The nanobody covered a surface of the polymerase beta nucleotidyltransferase domain-containing protein where a cluster of aspartates lay beside a beta strand and the aromatic and aliphatic side chains of nearby helices. All structures and binding effects described here were computed, and experiments might show something different.

Target sequence: MLFSVEEIKKRVKPVAEKYEIPVVYIFGSYARNEATNESDIDFLVETKGMPESNYWVLYGEFFEELKEAMDHDIDLVEMEALTEQHLTNYQKQFLEKMMEERIKVFEK

Starting nanobody: QWQLVESGGGLVQAGGSLRLSCTASGRTISDYVMGWYRQTAGNEREWVAYIKTSGRTKYADSVKGRFTISRDNAKNTVYLQMNSLKPEDTAVYYCAAARLEYSIPVELISFDSWGQGTPVTVSS

Backbone model:
Amino acid sequence: MLFSVEEIKKRVKPVAEKYEIPVVYIFGSYARNEATNESDIDFLVETKGMPESNYWVLYGEFFEELKEAMDHDIDLVEMEALTEQHLTNYQKQFLEKMMEERIKVFEK
Amino acid sequence: QWQLVESGGGLVQAGGSLRLSCTASGRTISDYVMGWYRQTAGNEREWVAYIKTSGRTKYADSVKGRFTISRDNAKNTVYLQMNSLKPEDTAVYYCAAARLEYSIPVELISFDSWGQGTPVTVSS
């Protein structure tokens, strides 16, 4: 099933609020209005402001609840993780495109 | 340690077809994202196709519509069916594997397990 941006916002909101996620974006085919029934929904999140204790457990639970709320396969990218890694030139180009096309779907 | 072994490469005329296989030993592929890459002399490896544990696939634009990736977990094998081959498809083809805790875009995956490669030559 194809989701509108408005439907994505509706489903994301209660999950992002529960886990105190500051910002959620979509990118990729859904952001470009090129999605098909076979497309994953690509999410980019900012996590600064999430509780520090049990962070990895909470992030994993957020992923699973977001996937369940969308009832669809998703990809999840943490923005803060990208600045802490050595990236290839190919990966840098991918990130530039992602940052240009992203659509904010939630903000605390 | 596990191993990934590619097979099925060779010499083929333009317009022809080949089917590559990648068989794993030591571990099962069922929990792994599997992919195919290719490399020409003097260039970096280039992503061709991947298949998630869910069975969802993605292809590079240069091969979309011509190549099909599939997996057979019971045989511990991943395939790349290559149709309508062009001289530009000439490369060494590598199988790759990654185990991920969370699903991320393939472009950001760092594959850490690789086969030795199988050469494919497409003559005009």

Residues are numbered sequentially along each chain, without an antibody scheme. In the binder's CDR2 loop, K52 formed salt bridges with target D40 and D75, while R56 paired with D40 and D73 and hydrogen-bonded to the E38 backbone. In CDR3, Y102 rested against target Y59 and F63, and S103 made a main-chain hydrogen bond with target L76. Binder P105, E107 and L108 covered a largely hydrophobic patch around target F94.

The first candidate, S103D+S110N, ranked higher than the starting nanobody and became the parent sequence. Binder D103 kept the contact with target F63 and the backbone bond to L76, but traded serine's hydrogen bond to D75 for a close approach of like charges. Binder N110 hydrogen-bonded to target Q91, whereas S110 had had no lasting partner. The longer amide may have helped, although the effects of the two changes could not be separated.

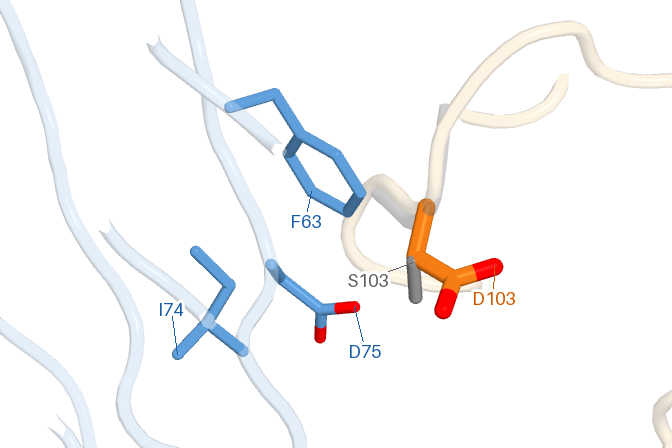
S103D is shown with the old side chain in gray, the new one in orange, and target F63, I74 and D75 in blue. These views use one predicted model apiece and draw its polar contacts as dashes; a bond that most other predictions lack is treated as absent in the text.

Y102L+D103Y produced a large predicted loss. The binder could no longer be placed reliably on the target, so its new contacts were unknown. Leucine removed the ring that had lain against target Y59 and F63, while tyrosine added bulk beside the backbone bond to L76. Either could have disrupted the fit.

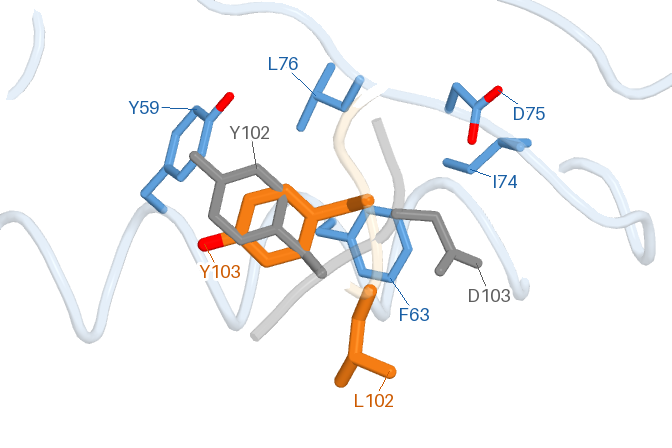
Y102L+D103Y is shown beside target Y59, F63, I74, D75 and L76.

With K52R+D103S, predicted affinity was far lower, and no dependable binding geometry emerged. Arginine preserved the charge with which binder K52 had engaged target D40 and D75, but in a larger group of different shape. Serine restored the starting residue at binder position 103. Both changes looked mild, and the pairing left their separate costs unknown.

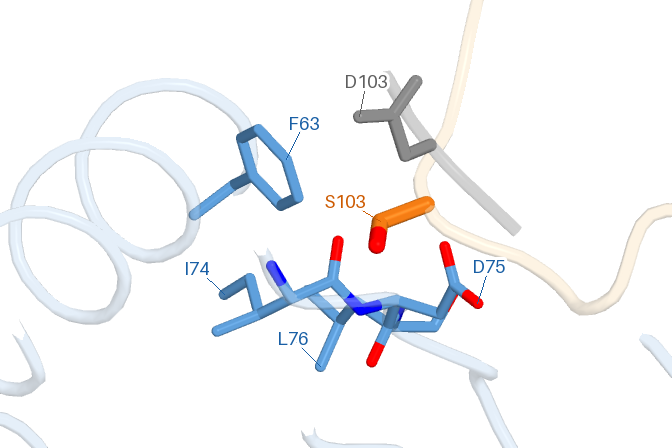
D103S is shown near target F63, D75 and L76, with the variant laid onto the parent's pose.

D103Y+L108I ranked far below the parent sequence. Binder L108 had fitted against target V77, Q91, F94 and L95, but the candidate gave no trustworthy structure for comparison. Tyrosine at binder position 103 had now appeared in two large losses, suggesting crowding near the target strand, though neither candidate isolated it.

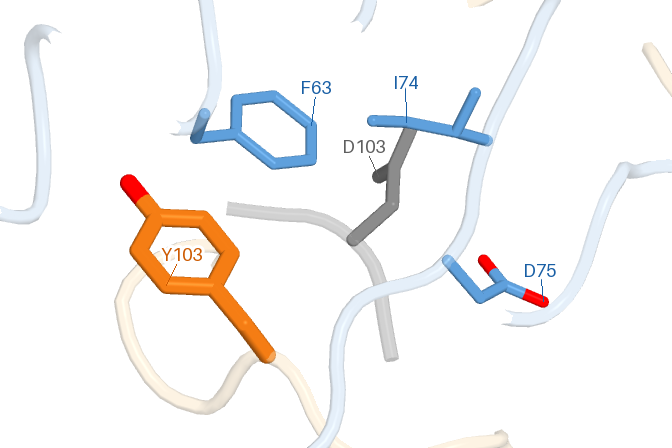
D103Y is superimposed on the parent's pose beside target F63, I74 and D75.

L108I alone was expected to reduce affinity. Isoleucine still touched target V77 and F94 but lost leucine's contacts with Q91 and L95. The two residues are similarly hydrophobic, but isoleucine branches closer to the backbone and probably filled this patch less completely. The milder loss also implied that D103Y had added to the damage in the preceding candidate.

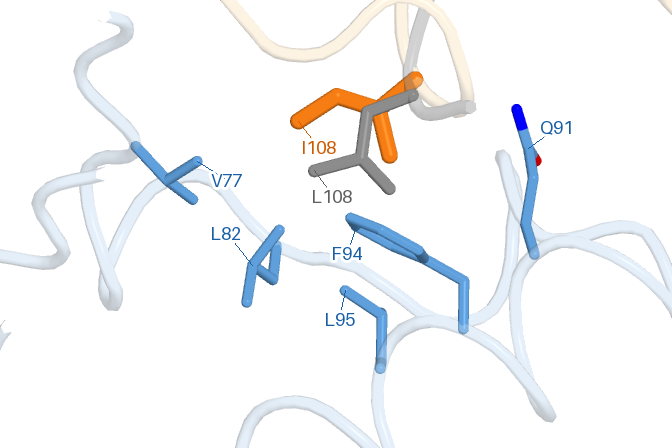
L108I is shown among target V77, L82, Q91, F94 and L95.

P105W+E107Y was far inferior by the score, and its placement was uncertain. In the parent sequence, P105 nestled among target F27, D75, V77 and F94, while E107 lay along Y90 and F94 and bonded through its backbone to Q91. Two large rings may have overfilled the site, and removing proline may also have loosened the loop.

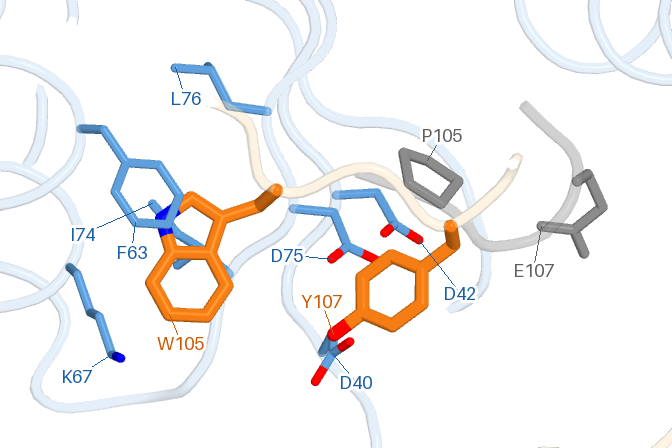
P105W+E107Y is laid onto the parent's pose, with target residues including D40, D42, F63 and D75.

Y102M+I104H also brought a large predicted loss, leaving no credible model of the complex. Methionine replaced the ring facing target Y59 and F63 with a flexible chain. Binder I104 had only grazed target D75 and L76, so any cost of histidine there was not evident from the old contacts.

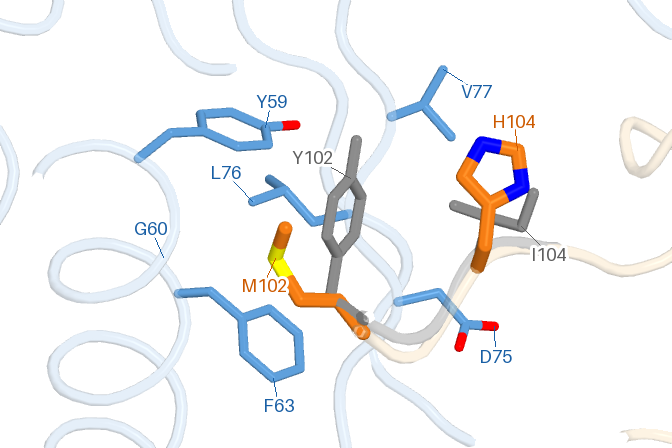
Y102M+I104H is shown with target Y59, F63, D75, L76 and their neighbors.

K52N gave a predicted gain and was carried forward. The lysine's salt bridges to target D40 and D75 disappeared, and asparagine made no persistent contact of its own. However, binder R56 and K58 both gained salt bridges to target D75, and R56 exchanged its hydrogen bond to the E38 backbone for one to the I74 backbone. Removing the lysine apparently let neighboring positive side chains use the acidic cluster more effectively. A salt bridge can thus be dispensable when other residues are placed to take over.

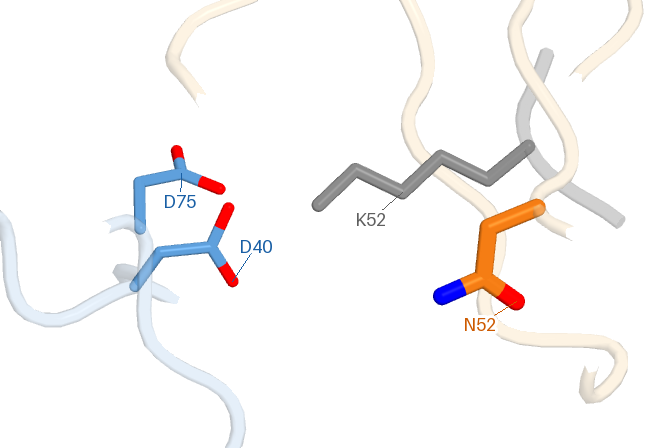
K52N is shown beside target D40 and D75.

Against this new parent sequence, R56L+L108I ranked far lower and could not be positioned with confidence. Leucine could supply neither the salt bridges from binder R56 to target D40, D73 and D75 nor its hydrogen bond to I74. Since L108I alone had been less damaging in the earlier parent, loss of the arginine probably contributed.

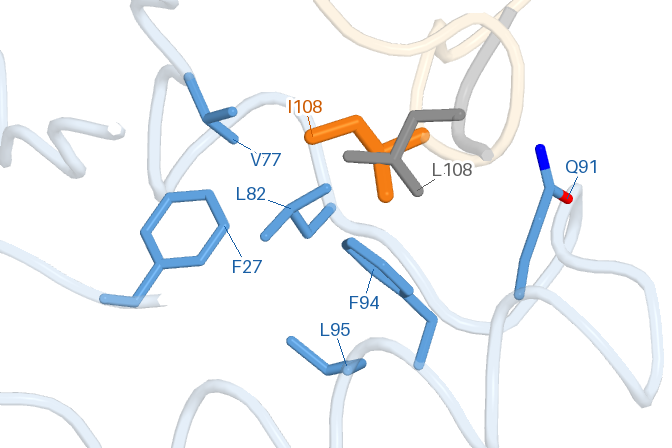
L108I is shown with target F27, V77, L82, Q91, F94 and L95.

With Y102F+I109V, predicted affinity was higher, and both changes entered the parent sequence. Binder F102 retained the contacts with target Y59 and F63 and added one with G60. Without the hydroxyl, the ring may have settled closer to the helix, where glycine leaves room. Binder V109, like the isoleucine before it, only brushed target Q91. The contacts pointed toward Y102F, but neither change was tested alone.

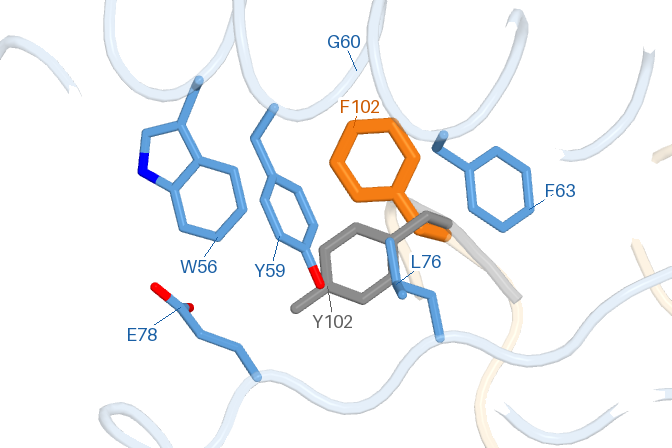
Y102F is shown among target W56, Y59, G60, F63, L76 and E78.

D103N+L108F was expected to reduce affinity sharply, and its bound arrangement was unresolved. Asparagine kept roughly the size of binder D103 while removing its charge near target D75. Phenylalanine put a broad, rigid ring where leucine had fitted against target V77, Q91, F94 and L95. Crowding was plausible, but a cost from the asparagine could not be excluded.

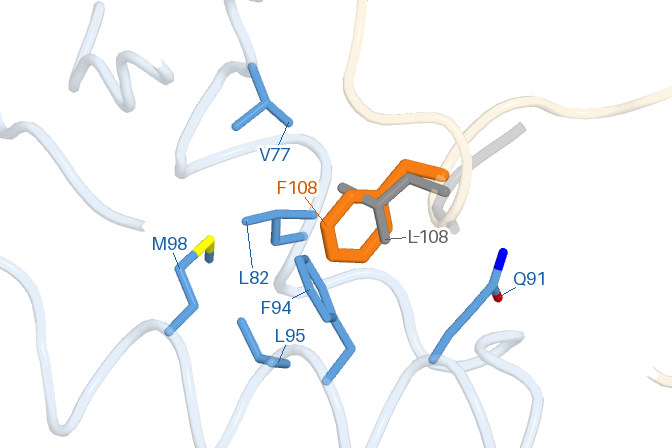
L108F is shown among target V77, L82, Q91, F94, L95 and M98.

The single reversion D103S ranked far lower than the parent sequence. Locally, serine looked attractive: it kept the backbone bond to target L76, touched F63 and replaced the like-charge approach to D75 with a hydrogen bond. Elsewhere, binder K58 gained a salt bridge to target D40, while R56 lost its bond to the target's I74 backbone. The local contacts did not explain the loss, but the shifts in CDR2 suggested that aspartate supported a better arrangement of the wider interface.

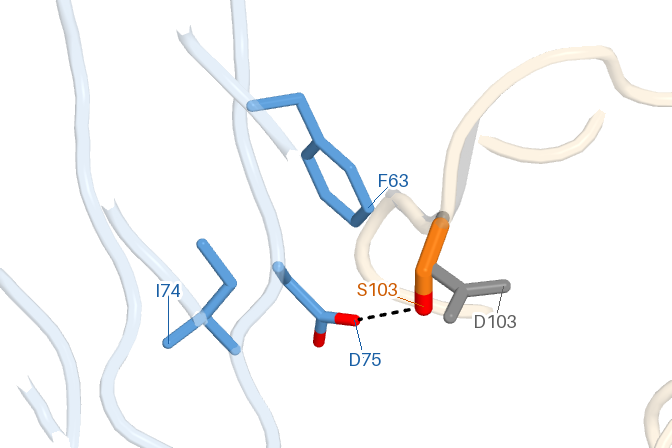
D103S is shown beside target F63, I74 and D75.

F102I+L108R was far inferior by the score, with no convincing orientation on the target. Isoleucine lacked the flat ring that binder F102 had presented to target Y59, G60 and F63. Arginine brought a long, charged side chain to the mostly nonpolar patch around target V77, F94 and L95, where burying a charge would probably be costly. Either change could have accounted for the result.

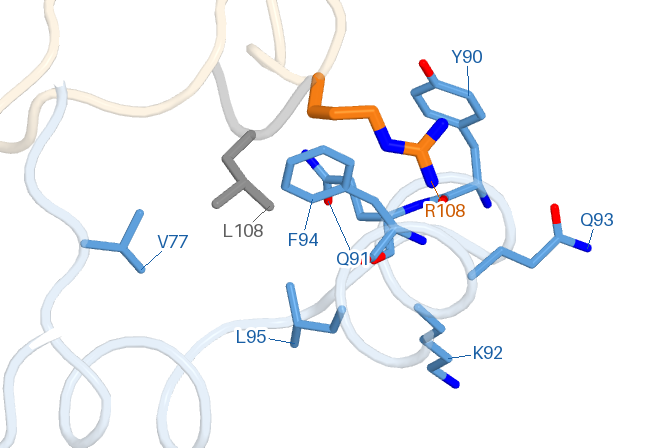
L108R is laid onto the parent's pose beside target V77, Y90, Q91, F94 and L95.

K58I+D103S led to a large predicted loss. Isoleucine gave up the salt bridge from binder K58 to target D75 and found no stable partner. Serine made the same contacts as in the single reversion, and binder R56 again lost its bond to target I74. Because D103S was so costly alone, this pair did not establish how much K58 mattered.

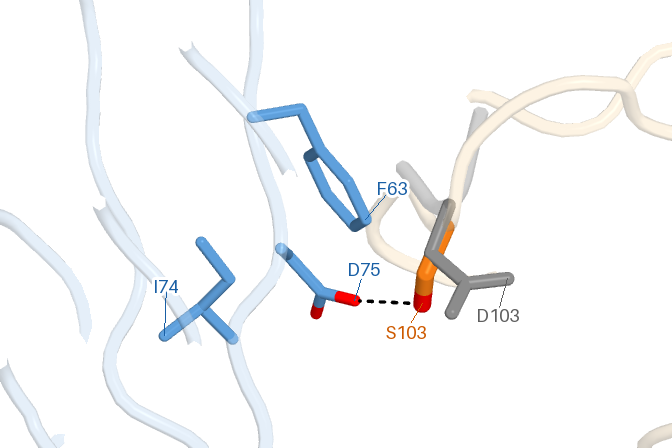
D103S is shown near target F63, I74 and D75.

For R56K+L108R, predicted affinity was far lower, and the complex was too uncertain to reveal new contacts. Binder R56 had formed salt bridges with target D40 and D75, rested against D73 and bonded to the I74 backbone. Lysine kept the charge but lacked the broad guanidinium group that can engage several partners at once. L108R again put a charge at a position facing the hydrophobic patch, so the loss could not be assigned to either change.

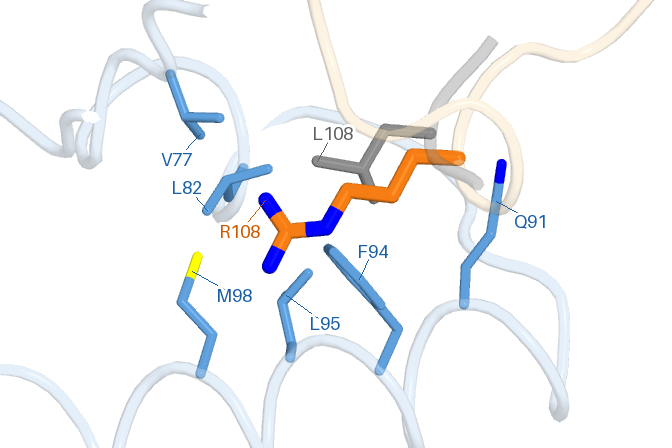
L108R is superimposed on the parent's pose among target V77, L82, Q91, F94, L95 and M98.

D103E ranked far lower than the parent sequence. Glutamate kept a negative charge close to target D75 and touched F63, but the backbone bond to L76 disappeared. As with serine, binder K58 gained a salt bridge to target D40 while binder R56 lost its bond to target I74. One extra methylene may have displaced the loop from the strand. Negative charge alone was evidently insufficient at this position, and side-chain length appeared to matter as well.

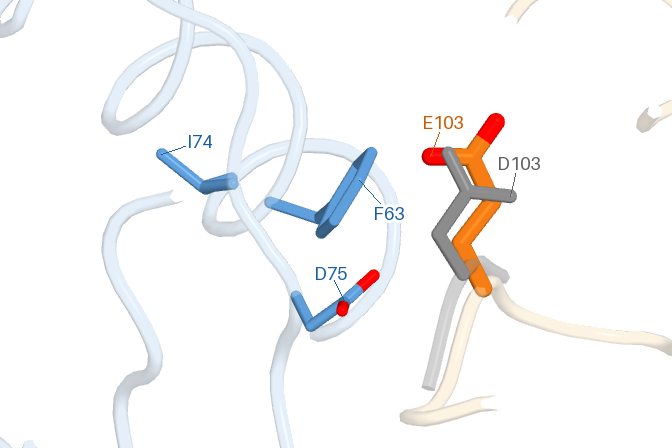
D103E is shown beside target F63, I74 and D75.

The best design was the one reached with Y102F+I109V, carrying K52N+Y102F+S103D+I109V+S110N relative to the starting nanobody. It ranked far higher than the start, although its interface was predicted with only moderate confidence.

Final nanobody: QWQLVESGGGLVQAGGSLRLSCTASGRTISDYVMGWYRQTAGNEREWVAYINTSGRTKYADSVKGRFTISRDNAKNTVYLQMNSLKPEDTAVYYCAAARLEFDIPVELVNFDSWGQGTPVTVSS

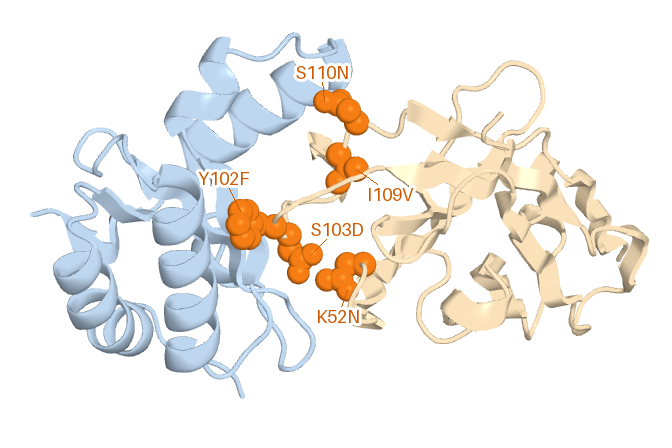
The whole final complex is shown with the target in pale blue, the binder in pale orange, and the side chains that differ from the start as orange spheres.

On this target, the predictions favored a binder that met the acidic cluster with positive charges from CDR2 and fitted CDR3 closely against the strand and helices. Arginine at binder position 56 engaged target D40, D75 and the I74 backbone, and lysine at 58 added a salt bridge of untested individual value. At binder position 52, neutral asparagine was preferred to lysine, so placement of charge seemed to matter more than its amount.

In CDR3, the predictions favored phenylalanine at 102 against target Y59, G60 and F63, and aspartate at 103 with its backbone bonded to target L76, despite the nearby charge of D75. Binder P105, E107 and L108 covered the patch around target F94, while binder N110 offered a hydrogen bond to target Q91. The clearest changes to avoid were serine or glutamate at binder position 103 and isoleucine at 108, each unfavorable alone. Nonaromatic residues at 102, large rings at 103, 105, 107 or 108, arginine at 108 and replacements for R56 all accompanied large predicted losses, but only in paired changes, so the case against each was less certain.